The target was a type II toxin-antitoxin system RelE/ParE family toxin from Pseudomonadota.

Target sequence: MKTIIPRQLARSDVEAAIDYYAREAGTEVTHGFIGALQAAYASIASHPEAGSLRYAYELGLPDLRSVSLKRYPYLIFYRDQPDHVDVWRVLHAKRDNPQWMQEPNNH

Starting antibody Fv, with VH and VL each numbered sequentially: VH: EVQLVQSGAEVKKPGSSVKVSCKASGGNFRFQSISWVRQAPGQGLEWMGVIVPLLRYLNYAQKFQGRVTITADESTSTAYMELSSLRSEDTAVYYCARGEYHSGALTSWGQGTLVTVSS VL: NFMLTQPHSVSESPGKTVTISCTRSSGSITSSPVQWYQQRPGSAPTTVIYENSKRPSGVPDRFSGSIDSSSNSASLTISGLKTEDEADYYCQSYDSDTLALVFGGGTKLTVL

Folding the sequences together gives this model.
Amino acid sequence: MKTIIPRQLARSDVEAAIDYYAREAGTEVTHGFIGALQAAYASIASHPEAGSLRYAYELGLPDLRSVSLKRYPYLIFYRDQPDHVDVWRVLHAKRDNPQWMQEPNNH
Amino acid sequence: EVQLVQSGAEVKKPGSSVKVSCKASGGNFRFQSISWVRQAPGQGLEWMGVIVPLLRYLNYAQKFQGRVTITADESTSTAYMELSSLRSEDTAVYYCARGEYHSGALTSWGQGTLVTVSS
Amino acid sequence: NFMLTQPHSVSESPGKTVTISCTRSSGSITSSPVQWYQQRPGSAPTTVIYENSKRPSGVPDRFSGSIDSSSNSASLTISGLKTEDEADYYCQSYDSDTLALVFGGGTKLTVL
Repeated sequence: MKTIIPRQLARSDVEAAIDYYAREAGTEVTHGFIGALQAAYASIASHPEAGSLRYAYELGLPDLRSVSLKRYPYLIFYRDQPDHVDVWRVLHAKRDNPQWMQEPNNH
Repeated sequence: EVQLVQSGAEVKKPGSSVKVSCKASGGNFRFQSISWVRQAPGQGLEWMGVIVPLLRYLNYAQKFQGRVTITADESTSTAYMELSSLRSEDTAVYYCARGEYHSGALTSWGQGTLVTVSS
Repeated sequence: NFMLTQPHSVSESPGKTVTISCTRSSGSITSSPVQWYQQRPGSAPTTVIYENSKRPSGVPDRFSGSIDSSSNSASLTISGLKTEDEADYYCQSYDSDTLALVFGGGTKLTVL
């Protein structure tokens, strides 16, 4: 079972998702999101090779894998490394907003 | 099919900067991988870096780290490469190219932009 | 970090077959797929082989790519040489740790 290591941008993605659900949907939905994320991380840690390569092909990024969260429209983008899982992003599958992605400096 | 059209040739003095543009058409820009590759006169191809707008992914070749800045403007479907502190050795044709497939093969290339650095 | 070494030049007669080698200096040639590009004078490169042996649409089947793990190399083979095949040819792979692209030094093919 590999260690999950999220990049700074992936941690920011999760914080933004939590803030969104806390504001728009309340505590119970927010805890559900955190639980779904933790379950997805555990699944990736156990079977890092199982994630989809669909976006690797489209984006031309070798070995980039993705896994969707259960019940939440989010994708985890990651690469499987020899001793850890490198999590790049946690993005909303439908609500990709160009405005937040166009910031000059990525937080 | 993606087409890439670059800005025109430039003549620069040592110590200045250059910013080359690469306008993409024929696809969804934010799902593209745009690499920058240069070629000095009579020399081989040299990869400089890549941007993937969807992921805000940037990767710079170590040789250019600190001097190159790659950006993208999704509203205009345009990628940019800026190289600072120019030297005569930076005289080259600069290409943008789209990567795809699992290998990141550069399948579509811009026409190239000649940058000449001379005193 | 690794280098890809190609012969400086090769030449062969029309109708014959040429093979251009691409040898990886460290790590295995099988660690990352190899691409091949053709560049005519004054033009941008075009892809002739990707993922070791696959051809993009429009590339004739007389272009083929192969991998030899025992010599740690990739090869581009062009059969039935035509005068329009005269160009520079580059192999390319990537560093699997950093995802940096690495090009070979290029090979000038002359068709005599």

Every structure and every change in binding described here was computed rather than measured.

The first step, VH Phe31Arg, was predicted to bind better than the starting design. In CDR-H1, the phenylalanine had rested against target Leu59, whereas the arginine lay along target Glu58 and formed a salt bridge with it. That pairing presumably outweighed the nearby positive charge of target Arg54. This design became the baseline.

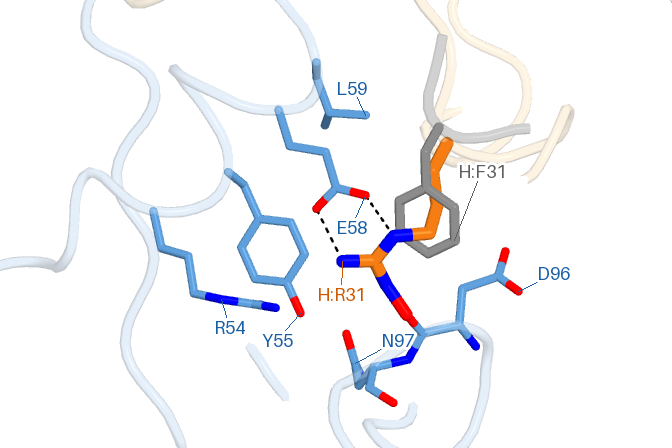
VH Phe31Arg, with the old side chain in gray, the new one in orange, and target residues including Arg54, Glu58 and Leu59 in blue. Each close-up shows one of several predicted models, with close polar atoms joined by dashes; only those that persist from model to model count as bonds in the text.

For VH Arg31Phe, Arg56Thr and Tyr57Leu together, the computed verdict was strongly detrimental, and the baseline stood. The variant could not be placed reliably on the target. It gave up the salt-bridging arginine along with two CDR-H2 side chains: VH Arg56 had touched target Leu9, and VH Tyr57 had covered target Leu61 and Trp88. Their separate costs could not be untangled.

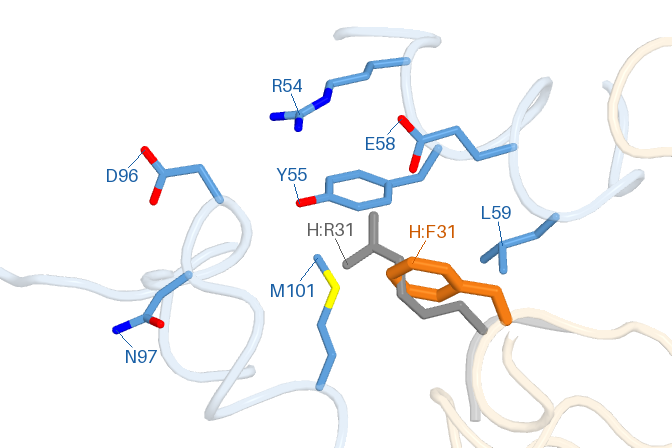
VH Arg31Phe beside target Arg54, Glu58 and Leu59.

VH Val52Trp sent predicted binding sharply downward and was dropped. This CDR-H2 valine had nestled against target Leu59 and Leu61. No dependable model of the new complex emerged, but an indole was probably too large for a space that suited valine.

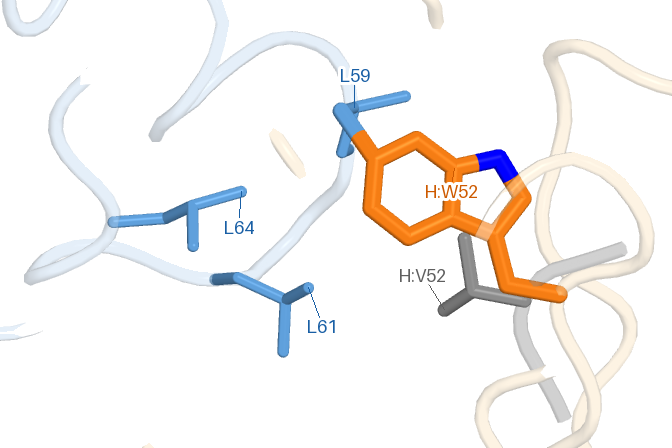
VH Val52Trp with target Leu59, Leu61 and Leu64.

With VL Leu99Val, modelled binding suffered, so the leucine stayed. From CDR-L3 it had reached target Pro62, Arg79 and Trp88, and the shorter valine fell short of the tryptophan. New contacts elsewhere, from VH Leu54 to target Asp96 and from VH His102 to target Ala56, apparently did not repay that loss.

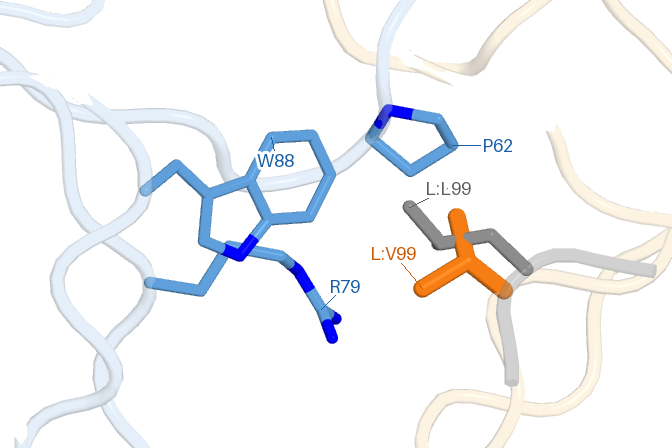
VL Leu99Val with target Pro62, Arg79 and Trp88.

Pairing VH Arg31Ser with VH Leu54Phe greatly weakened predicted affinity, and neither was kept. In CDR-H2, the phenylalanine added target Phe77 and Leu91 to the leucine's contact with Leu59. The serine, however, traded the salt bridge for a contact with target Trp100, and VH Val52 came away from target Leu59. Either the lost charge pair or a disturbed hydrophobic fit could have been responsible.

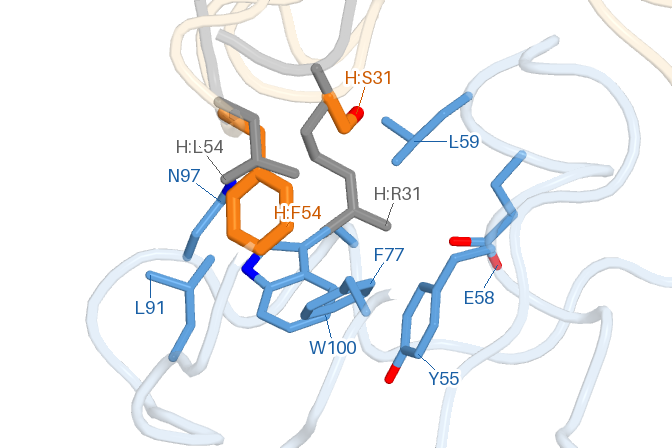
VH Leu54Phe and Arg31Ser among target Glu58, Leu59, Phe77, Leu91 and Trp100.

The computed change in binding for VH Leu55Phe was a large decrease, leaving the baseline in place. This CDR-H2 leucine had sat among target Leu59, Phe77 and Trp88, with a backbone hydrogen bond to target Arg89. The variant's position was uncertain, though a rigid ring plausibly fitted that hollow poorly.

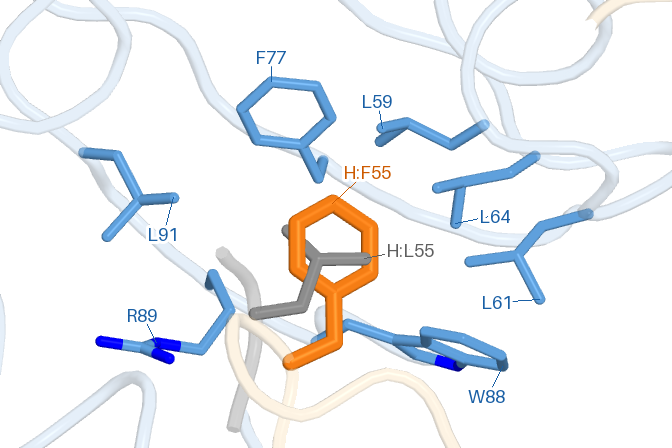
VH Leu55Phe with target Leu59, Phe77, Trp88 and Arg89.

Relative to the baseline, VH Ser103Glu with VH Gly104Leu was expected to bind far worse, and the pair was discarded. Both original CDR-H3 residues had only grazed target Pro62, the glycine also brushing Gly60. Without a trustworthy complex, crowding, the added charge and the loss of glycine's flexibility all remained possible causes.

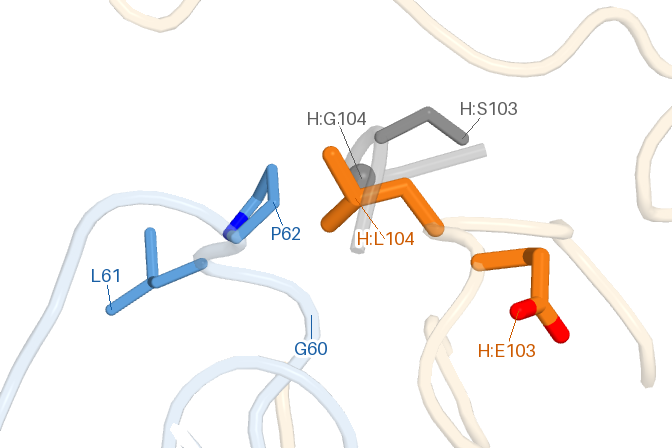
VH Gly104Leu and Ser103Glu near target Gly60, Leu61 and Pro62.

The next step combined VH Tyr101Gly and VL Leu99Met, and the predicted verdict was beneficial. The CDR-H3 glycine lost the ring's packing against target Tyr57 but kept the main-chain hydrogen bond to it, suggesting that the ring was dispensable. The methionine held on to target Arg79 and Trp88 while releasing Pro62. These contacts did not explain the gain, but both mutations entered the baseline.

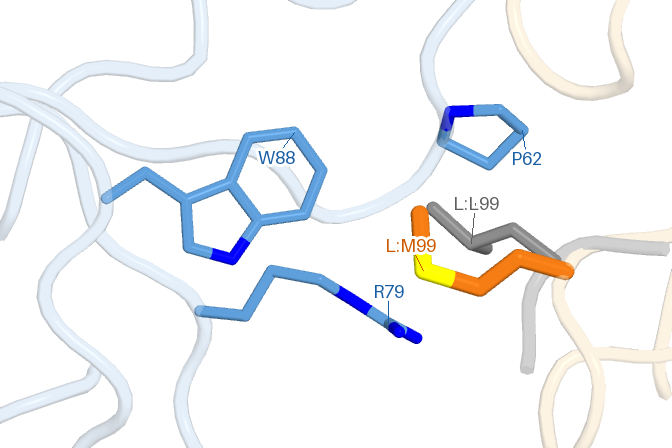
VL Leu99Met beside target Pro62, Arg79 and Trp88.

VH Ser33Ile drove modelled binding steeply downward and was set aside. The small CDR-H1 serine had lain against target Leu59. A branched isoleucine may have crowded that spot, although the variant gave no reliable structure in which to check.

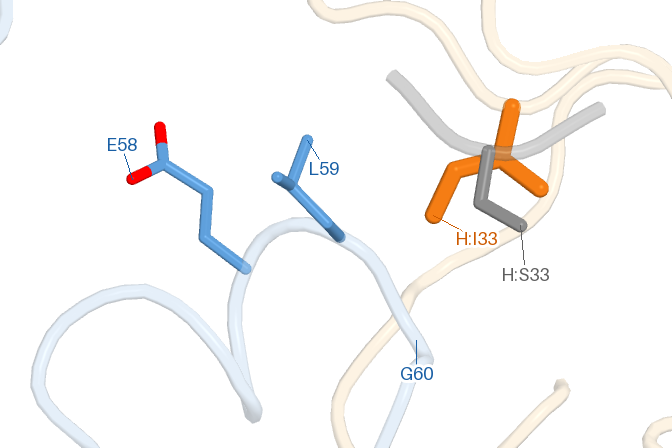
VH Ser33Ile with target Glu58, Leu59 and Gly60.

With VH Leu55Ile, His102Tyr and Ser103Thr, predicted binding suffered badly, and the baseline was retained. The isoleucine preserved the leucine's contacts, and the threonine still only skimmed target Pro62. The CDR-H3 tyrosine touched target Leu53 and Ala56 as well as the histidine's partner, Tyr57. VH Leu54 lost a contact it had by then made with target Leu91, but that hardly explained so large a drop.

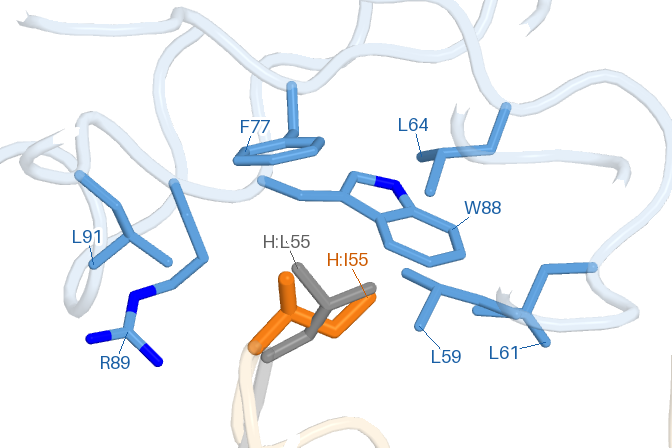
VH Leu55Ile among target Leu59, Phe77, Trp88, Arg89 and Leu91.

VH Ser33Gly, Gly99Gln and Glu100Gln together improved predicted affinity and were carried forward. In CDR-H3, Gln99 settled against target Gly60, which the glycine had scarcely reached, and hydrogen-bonded to its backbone. VH Arg98 also gained a hydrogen bond to the backbone of target Glu58. VH Gly33 eased off target Leu59, while VH Gln100 remained peripheral but removed a negative charge near target Glu58. The new hydrogen bonds were a plausible source of the gain, though no mutation was tested alone.

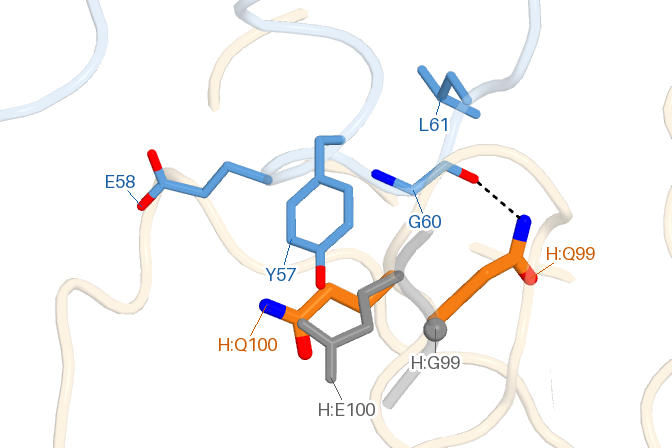
VH Gly99Gln and Glu100Gln with target Tyr57, Glu58, Gly60 and Leu61.

For VH His102Leu, VH Gly104Ala and VL Pro33Gly, the computed change in binding was an increase, making this the baseline. The leucine kept the histidine's contact with target Tyr57 and added Ala56, and the alanine's methyl group met target Pro62. Neither residue at VL 33, in CDR-L1, touched the target consistently. Closer nonpolar packing by CDR-H3 seemed the likeliest reason, though an indirect VL effect was possible.

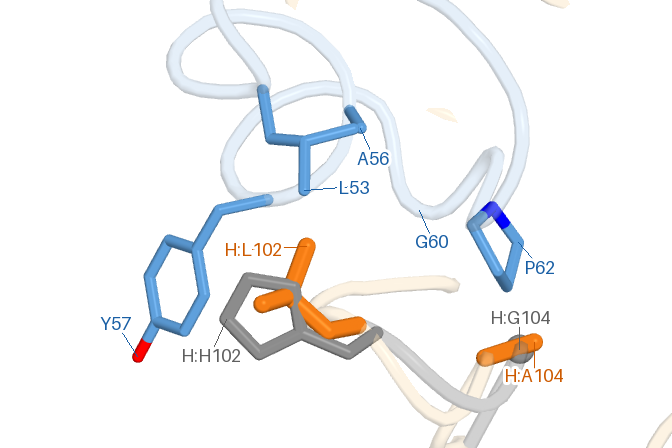
VH His102Leu and Gly104Ala with target Ala56, Tyr57 and Pro62.

Relative to that baseline, VH Arg31Tyr with VL Ser96Lys was predicted to bind about the same and was not adopted. The tyrosine exchanged the salt bridge to target Glu58 for packing against target Tyr55, Asp96, Asn97 and Trp100, with hydrogen bonds to the backbones of Asp96 and Asn97. The CDR-L3 lysine kept the backbone hydrogen bond to target Arg79 and added a salt bridge to target Asp63, while VH Gln100 closed on target Tyr57. Gains and losses apparently cancelled.

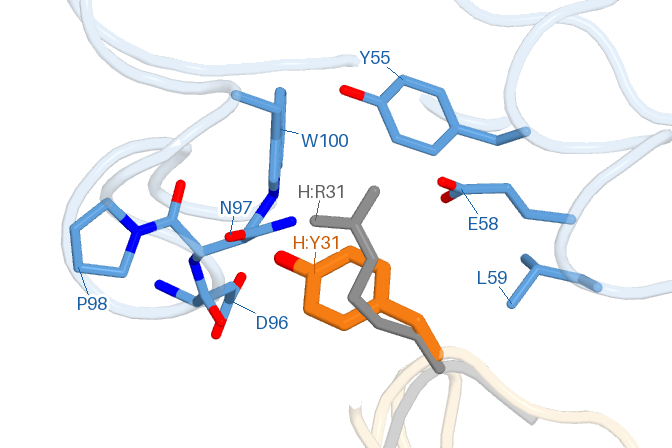
VH Arg31Tyr among target Tyr55, Glu58, Asp96, Asn97 and Trp100.

The predicted verdict on VH Leu58Thr, VH Gln99Arg and VL Met99Leu was detrimental, so none was kept. VH 58, in CDR-H2, made no lasting target contact either way, and the arginine reproduced the glutamine's interactions with target Gly60. The VL leucine held target Trp88 but lost Arg79, while VH Leu102 picked up target Leu53. The lost packing or the added charge may have been the cost.

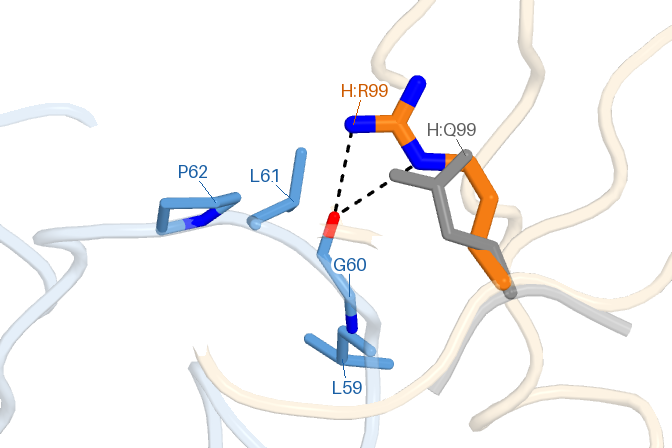
VH Gln99Arg beside target Leu59, Gly60, Leu61 and Pro62.

VH Gly101Glu, Leu102Tyr and Ala104Met pushed computed binding sharply downward and were rejected. The original residues had supplied the main-chain hydrogen bond to target Tyr57 and the packing against target Ala56, Tyr57 and Pro62. No convincing bound arrangement was found, perhaps because enlarging all three overfilled a closely fitting loop.

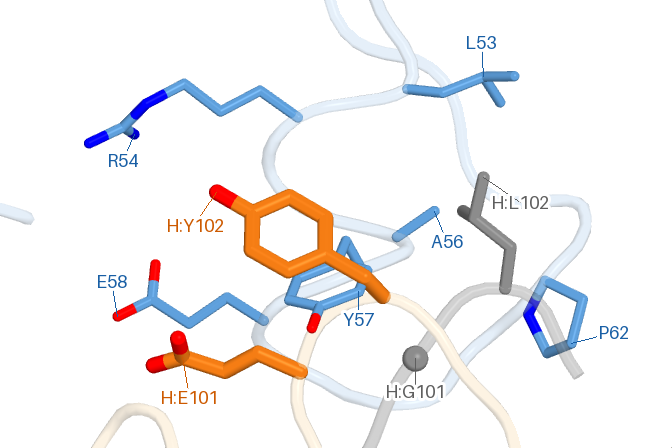
VH Leu102Tyr and Gly101Glu, laid onto the earlier design's pose, with target Leu53, Ala56, Tyr57 and Pro62.

The best design was therefore the baseline from the twelfth step, predicted to bind far better than the start and with a confidently modelled interface. It carried VH Phe31Arg, Ser33Gly, Gly99Gln, Glu100Gln, Tyr101Gly, His102Leu and Gly104Ala, together with VL Pro33Gly and Leu99Met.

Final sequence: VH: EVQLVQSGAEVKKPGSSVKVSCKASGGNFRRQGISWVRQAPGQGLEWMGVIVPLLRYLNYAQKFQGRVTITADESTSTAYMELSSLRSEDTAVYYCARQQGLSAALTSWGQGTLVTVSS VL: NFMLTQPHSVSESPGKTVTISCTRSSGSITSSGVQWYQQRPGSAPTTVIYENSKRPSGVPDRFSGSIDSSSNSASLTISGLKTEDEADYYCQSYDSDTMALVFGGGTKLTVL

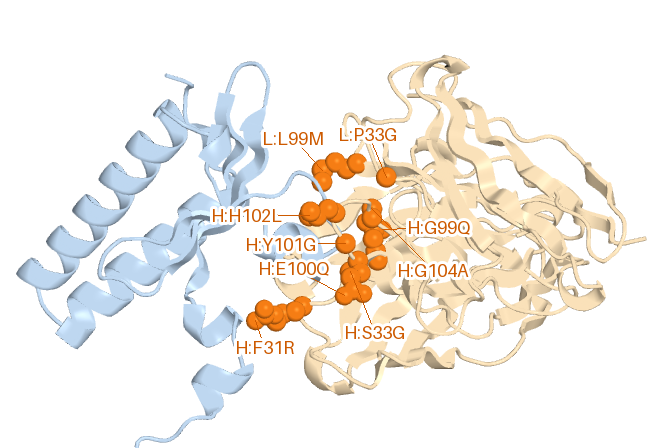
The whole final complex, with the target in pale blue, the binder in pale orange, and side chains that differ from the start as orange spheres.

Overall, the predictions favored a snug hydrophobic fit to target Leu59, Leu61, Phe77 and Trp88, supplied by VH Val52, Leu54, Leu55 and Tyr57. Beside it, they preferred a side chain at VL 99 long enough to reach target Trp88 and Arg79, as methionine did. At VH 31 they favored arginine paired with target Glu58, although tyrosine did about as well when accompanied by VL Lys96. In CDR-H3, the preferred combination had Arg98, Gln99 and Gly101 hydrogen-bonding to the target backbone between Tyr57 and Gly60, with modest nonpolar side chains at VH 102 and 104 against target Ala56, Tyr57 and Pro62.

The clearest things to avoid were extra bulk at VH 33, 52 or 55 and shortening VL 99 to valine, each of which lowered predicted binding on its own. Tyrosine at VH 102 and large residues at VH 104 also fared badly, though they were only tried alongside other mutations. Additional contacts alone did not ensure better predicted binding, and this surface seemed to reward side chains sized to the space available.